Scientist: The target is a DinB-like domain-containing protein from Aquitalea: MTRYQLHITAHHTSLTQAAQSAHSMPTGWQSALPVDSHTLLPTTAGLEMAIMQVEDAISASWPQHLALDTVYSSDAELQQLATLCGLPDTAGNRLERQQVESLFARLANAVEGGLTSGLPATQAGMGQLLIVRELMHHLDIASITLLEPAA

The starting minibinder is: MRFSSNVDLSDIPHLGFSVRFFVKFLNDNVDSPDKEKAKSQARFFLESFRKRLGWDAKIYPKNKKDYKELLKEIEELTKLFLEELS

A model of the two together, with the target as the first chain:
Amino acid sequence: MTRYQLHITAHHTSLTQAAQSAHSMPTGWQSALPVDSHTLLPTTAGLEMAIMQVEDAISASWPQHLALDTVYSSDAELQQLATLCGLPDTAGNRLERQQVESLFARLANAVEGGLTSGLPATQAGMGQLLIVRELMHHLDIASITLLEPAA
Amino acid sequence: MRFSSNVDLSDIPHLGFSVRFFVKFLNDNVDSPDKEKAKSQARFFLESFRKRLGWDAKIYPKNKKDYKELLKEIEELTKLFLEELS
């Protein structure tokens, strides 16, 4: 039974397998996706650069092929991404890769001049969206199960 | 618009935005007044695609042919872009 916990801070992203020491990449939500302070959107070139840089960090930090399928998180900010994907505001939600991809598609369309509604309203949310999207594709994560934050 | 991608991405749709943004970069910069900067950035994107597609082919071996075909197209587009700016 392999259970990984995902945690994204301002400066680091960690995937921790049960009782083992945390292993993290030195990329967190503060710097993952630089956005314009007025529009809260990156440029198209900036978004592509950010994608490449997050992918490089993932590859450097987890060089092994991992088949994670399901990971878990009690990060409160990931519930906000789940809400933007249309999931209810409750614990136990399963945020699936295709739902994250659909939210990311809205960002990509907004960056090209489309509608901006339904996107994260903060730098932190934008960074978390990019990190989650890239982790799910690079590490073959099918879903993230959202746990209650610790009391 | 002087550059376009024709590779079918149906089985690797997560790369669609990256390919679209790369093609947009090439079209936006084919007449750049700073040709050396534009060429340098195109080479950076190509190298990053080589790394990404190589990694993705290991993670998703069922799609290895799709990743190889896409990389071949990215390399050809980059070659044409560099020739146009030379």

All structures and binding outcomes here are computed predictions, not measurements.

What happens on changing binder phenylalanine 17 to leucine, in helix 1?

Colleague: Computed binding goes down, so the start remains the template, the best design so far. Phenylalanine rests against target Phe104, Ala105 and Ala108, whereas leucine misses Ala105. The shorter, branched side chain may fill this nonpolar patch less well.

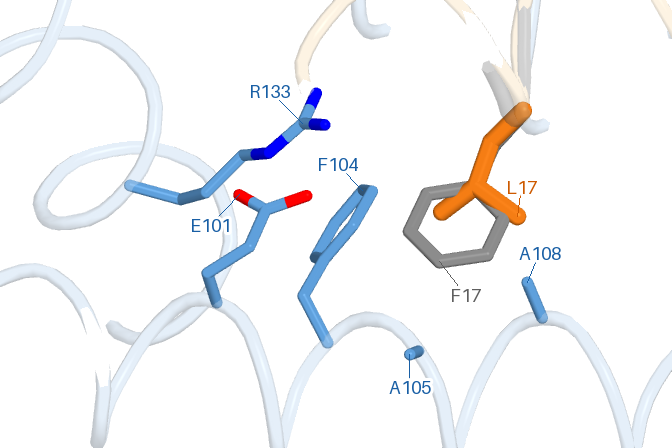
Phenylalanine 17 (gray) to leucine (orange), with target Phe104, Ala105 and Ala108 in blue. The close-ups each come from a single predicted structure, whose polar contacts are dashed; the text goes by what most predictions agree on, which may be fewer bonds.

Scientist: And tyrosine 60 to phenylalanine, in a binder loop?

Colleague: That design scores below the template. Without the hydroxyl, hydrogen bonds to target Arg97 and the His137 backbone disappear, and the ring lies against target His137 instead of Asp140. A wholly nonpolar ring may suit these polar surroundings poorly.

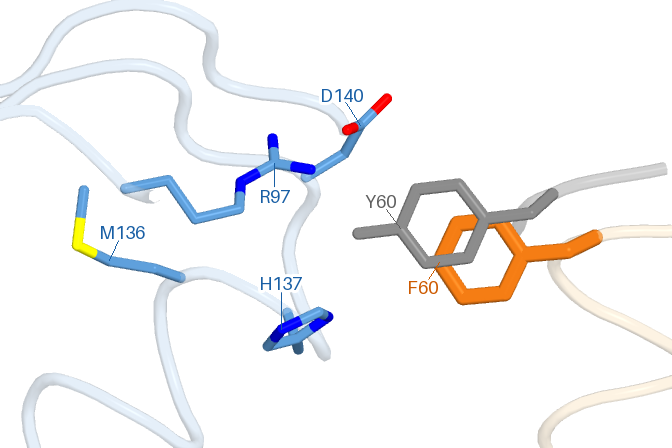
Tyrosine 60 to phenylalanine, near target Arg97, His137 and Asp140.

Scientist: What about isoleucine 59 to asparagine, in helix 2?

Colleague: It is predicted to be harmless, but offers no gain and isn't kept. Both side chains touch target His65, so that contact apparently tolerates a polar residue.

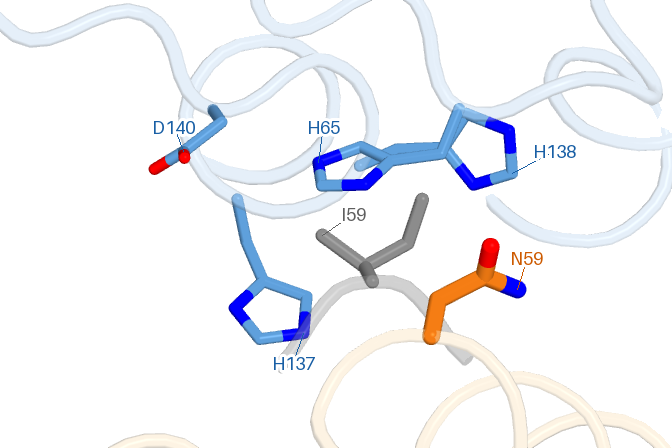
Isoleucine 59 to asparagine, beside target His65.

Scientist: Back in helix 1, how does phenylalanine 21 to leucine fare?

Colleague: Predicted affinity is lower. The ring spans target Thr44, Leu47, Glu48, Ala108 and Glu112, and the smaller leucine no longer reaches Ala108. Binder Ser18 also loses its hydrogen bond to target Glu48. This broad surface probably suits the larger side chain.

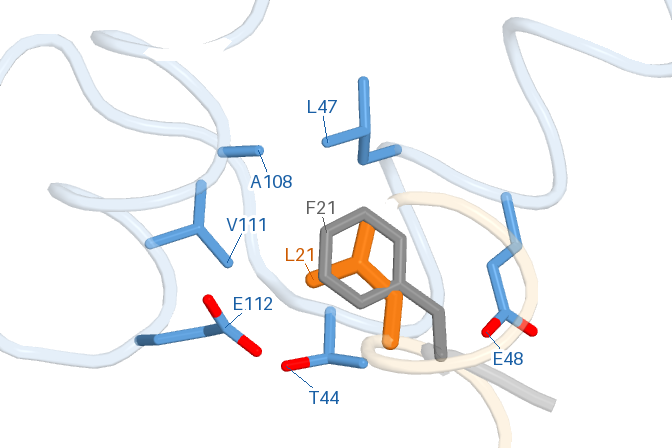
Phenylalanine 21 to leucine, among target Thr44, Leu47, Glu48, Ala108 and Glu112.

Scientist: Suppose phenylalanine 45 to lysine, in helix 2, comes with tyrosine 60 to arginine.

Colleague: The pair is predicted to be very harmful. In the template, binder Phe45 covers target Glu48 and Met52, and binder Tyr60 bonds to target Arg97. The variant can't be placed reliably, so its contacts are unknown. Positive charge could be costly beside either methionine or arginine, but neither edit can be blamed alone.

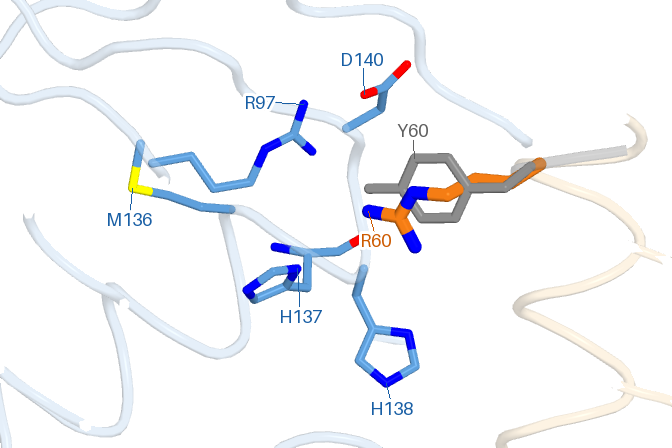
Tyrosine 60 to arginine, overlaid on the template's pose near target Arg97, His137 and Asp140.

Scientist: What does leucine 15 to tyrosine do, in the loop before helix 1?

Colleague: Computed binding goes up, and this design becomes the template. Leucine has no lasting target contact, and tyrosine only grazes target His137. Elsewhere, binder His14 gains contact with target Arg133, binder Phe45 with target Met49, and binder Asp56 hydrogen-bonds to target His137. The benefit may be indirect, with tyrosine helping to position other residues.

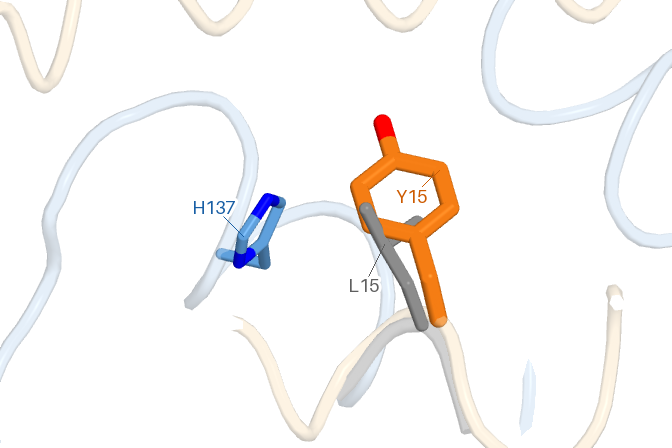
Leucine 15 to tyrosine, beside target His137.

Scientist: With Tyr15 carried forward, what about serine 4 to threonine, in a loop?

Colleague: Predicted affinity is about the same, so serine stays. Neither residue makes a consistent contact with the target.

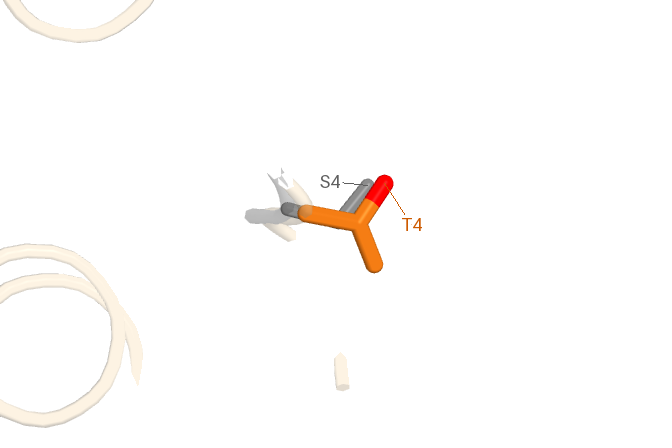
Serine 4 to threonine, with no target residue close enough to show.

Scientist: And binder aspartate 56 to glutamate, in helix 2?

Colleague: It scores level with the template and isn't kept. Aspartate hydrogen-bonds to target His137. The longer glutamate bonds to target His138 too, but approaches the like charge of target Glu55, while binder Tyr60 loses bonds to target Arg97 and Asp140. The gains and losses may cancel.

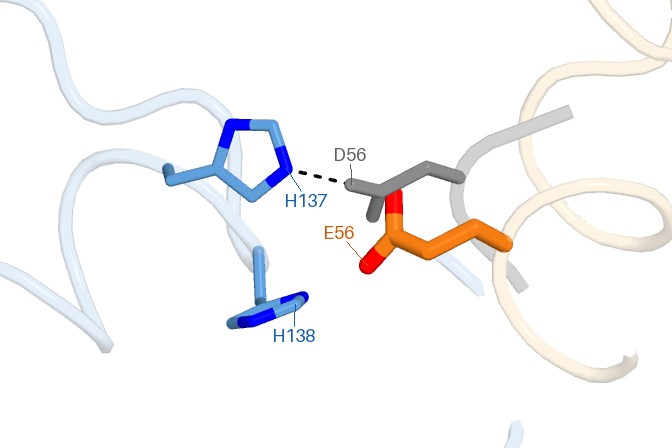
Aspartate 56 to glutamate, near target His137 and His138.

Scientist: How does tyrosine 60 to histidine compare?

Colleague: It is predicted to be harmless, though tyrosine stays. Histidine gives up hydrogen bonds to target Arg97, Asp140 and the His137 backbone, and merely brushes Asp140. Those bonds therefore look dispensable in this template. Polarity might explain why histidine is tolerated better than phenylalanine, but the two edits sit in different templates.

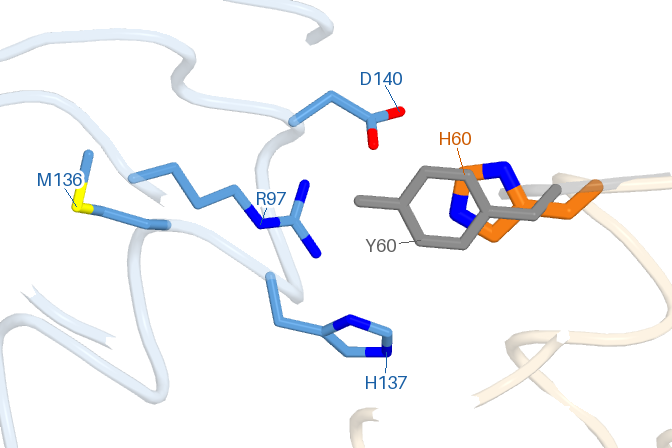
Tyrosine 60 to histidine, near target Arg97, His137 and Asp140.

Scientist: What about phenylalanine 17 to tyrosine together with serine 18 to tyrosine, both in helix 1?

Colleague: Computed binding goes down sharply. Binder residue 17 loses target Phe104. Binder residue 18 trades its hydrogen bond to target Glu48 for bonds to Glu55, Arg133 and Glu134, and leans on target Ile51. The added bulk may disturb the fit despite these new bonds, though the two edits' effects can't be separated.

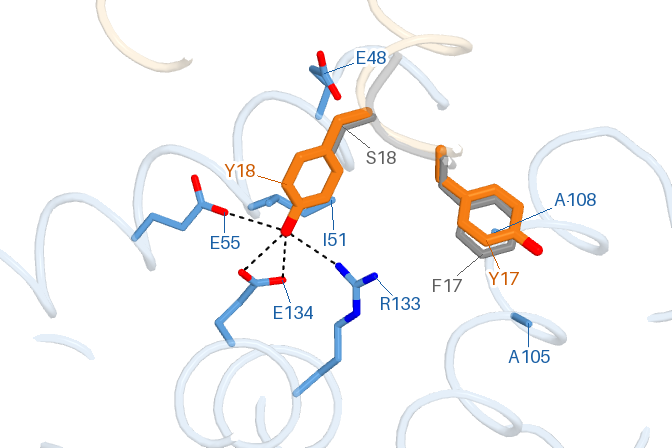
Phenylalanine 17 to tyrosine and serine 18 to tyrosine, among target Glu48, Ile51, Glu55, Ala108 and Arg133.

Scientist: And serine 18 to lysine, on its own?

Colleague: It scores far below the template. Lysine replaces the hydrogen bond to target Glu48 with a salt bridge, but binder His14 loses its hold on target Arg133 and binder Phe17 shifts its contacts. Complementary charge apparently can't pay for fitting a long side chain here.

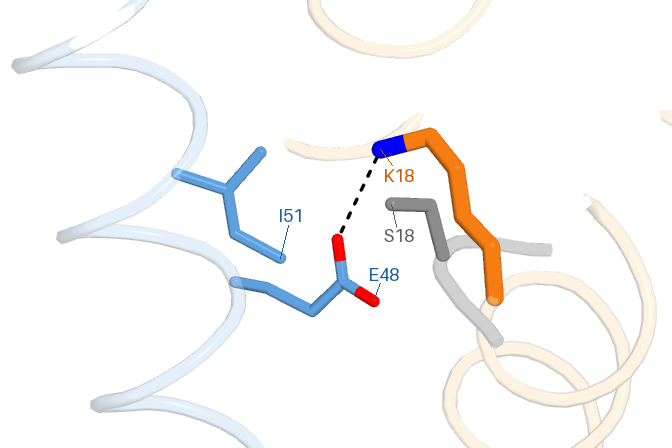
Serine 18 to lysine, beside target Glu48 and Ile51.

Scientist: What does serine 18 to asparagine give?

Colleague: Predicted affinity is much lower again. The hydrogen bond to target Glu48 survives, so the contacts don't explain the drop. Every replacement here is larger than serine, which suggests that space is tight.

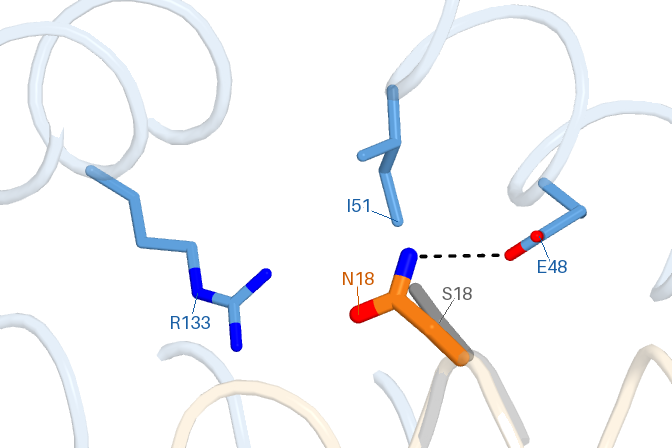
Serine 18 to asparagine, near target Glu48, Ile51 and Arg133.

Scientist: In the preceding loop, what about histidine 14 to alanine?

Colleague: Computed binding hardly moves, and histidine stays. Alanine loses the hydrogen bonds to target Glu55 and Glu134 and the packing against Arg133 and His137. It keeps the backbone hydrogen bond to target Arg133, which may matter more than the side chain.

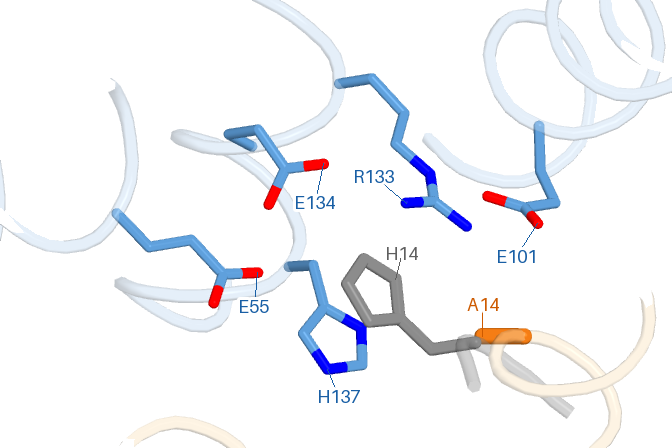
Histidine 14 to alanine, among target Glu55, Arg133, Glu134 and His137.

Scientist: How does phenylalanine 17 to methionine fare?

Colleague: It is predicted to be helpful and joins the template. Methionine keeps target Phe104 and Ala108 and exchanges Ala105 for Leu47, while binder Phe21 gains target Glu48 and Val111. A flexible, unbranched chain may follow this nonpolar surface in a way leucine cannot.

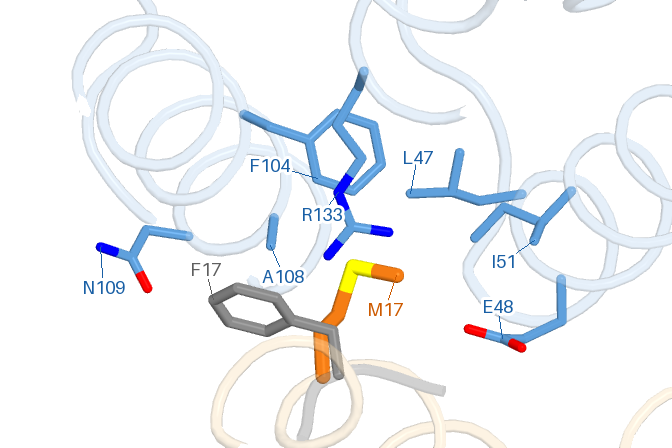
Phenylalanine 17 to methionine, near target Leu47, Phe104 and Ala108.

Scientist: And methionine 1 to asparagine, at the binder's N-terminus, with methionine 17 to phenylalanine?

Colleague: That design scores above the template and replaces it. Neither residue at position 1 settles against the target. The restored ring sits differently, leaving target Phe104, keeping Leu47 and Ala108, and adding Thr44, Glu48, Ile51 and Glu112. Binder Phe21 gains target Ala45 and releases Leu47, Ala108 and Val111. This repacking may help, but phenylalanine can't simply take the credit: only Asn1 distinguishes this sequence from the earlier Phe17 template, and no direct contact explains its effect.

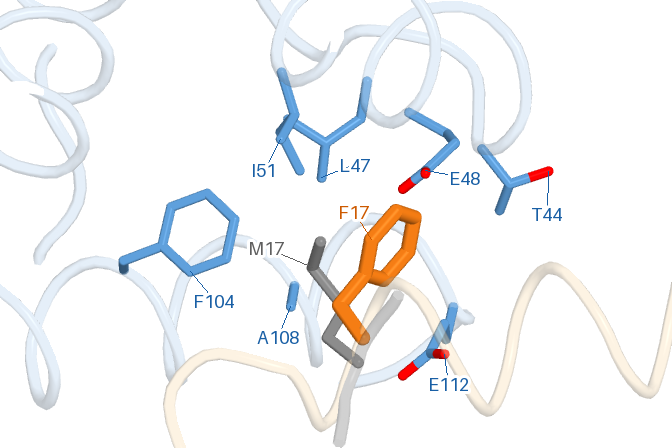
Methionine 17 to phenylalanine, among target Thr44, Leu47, Glu48, Ile51, Ala108 and Glu112.

Scientist: What about tyrosine 15 to asparagine plus tyrosine 60 to histidine?

Colleague: Together they are predicted to be strongly harmful. Binder residue 15 loses its light touch on target His137 and His138. Binder residue 60 loses its bonds to target Arg97 and the His137 backbone, and only skims His137. Since histidine alone is tolerated in an earlier template, the cause may be position 15 or the combination.

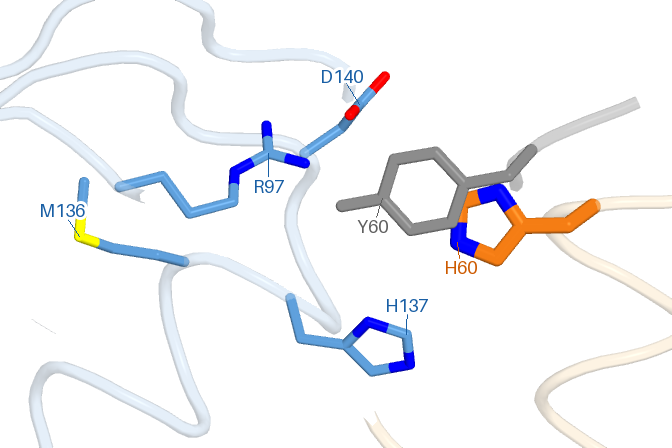
Tyrosine 60 to histidine, beside target Arg97, His137 and Asp140.

Scientist: And arginine 52 to histidine, in helix 2?

Colleague: Predicted affinity is lower, so arginine stays. Histidine still lies against target Glu55 and adds a hydrogen bond to target Asp56, but the salt bridge to target Glu48 is gone. This acidic stretch probably prefers a long, positive side chain to a shorter, mostly neutral one.

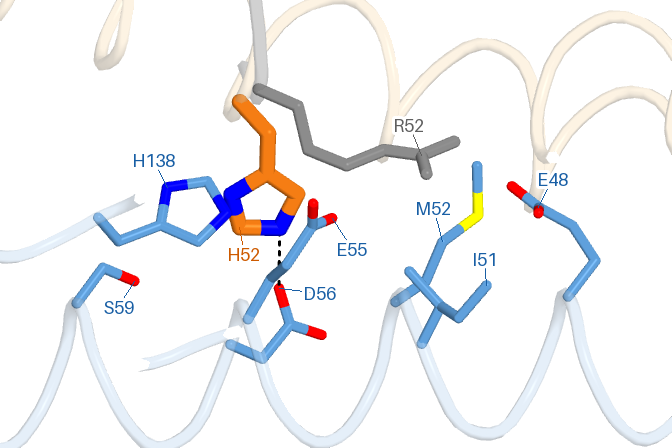
Arginine 52 to histidine, near target Glu48, Glu55 and Asp56.

Scientist: Which design ranks highest overall?

Colleague: The one carrying methionine 1 to asparagine and leucine 15 to tyrosine, with phenylalanine back at 17. Its predicted affinity is far higher than the start's, and its interface is modeled with confidence.

Its sequence is: NRFSSNVDLSDIPHYGFSVRFFVKFLNDNVDSPDKEKAKSQARFFLESFRKRLGWDAKIYPKNKKDYKELLKEIEELTKLFLEELS

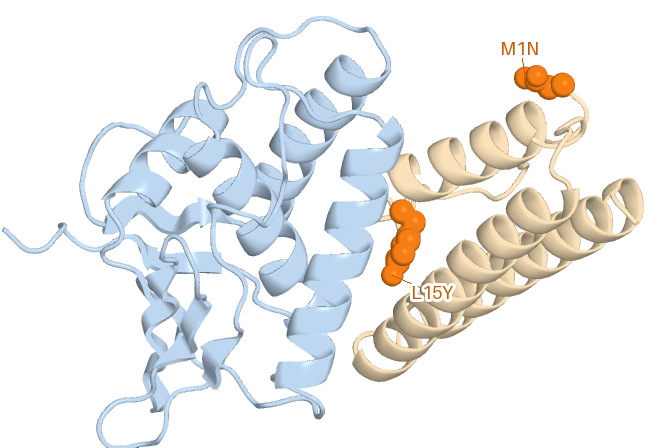
The whole final complex, with the target pale blue, the binder pale orange and side chains that differ from the start as orange spheres.

Scientist: What does this target want from a binder?

Colleague: The predictions favor large nonpolar side chains on helix 1, facing the surface around target Thr44, Leu47 and Ala108: phenylalanine or methionine at 17, and phenylalanine at 21. For target Glu48, they favor a small serine at binder position 18 and a positive arginine at 52. Near target His137, they favor tyrosine at binder position 15 and a polar ring at 60. In the modeled complex, binder Phe44 and Phe45 also cover target Met52, and binder Trp55 meets target His138, though no single edit tests them.

The edits to avoid are leucine at 17 or 21, larger residues at 18, histidine at 52 and phenylalanine at 60, along with the binder pairs Lys45 with Arg60 and Asn15 with His60. An extra hydrogen bond or salt bridge does not by itself raise predicted affinity, as the side chain apparently has to fit too.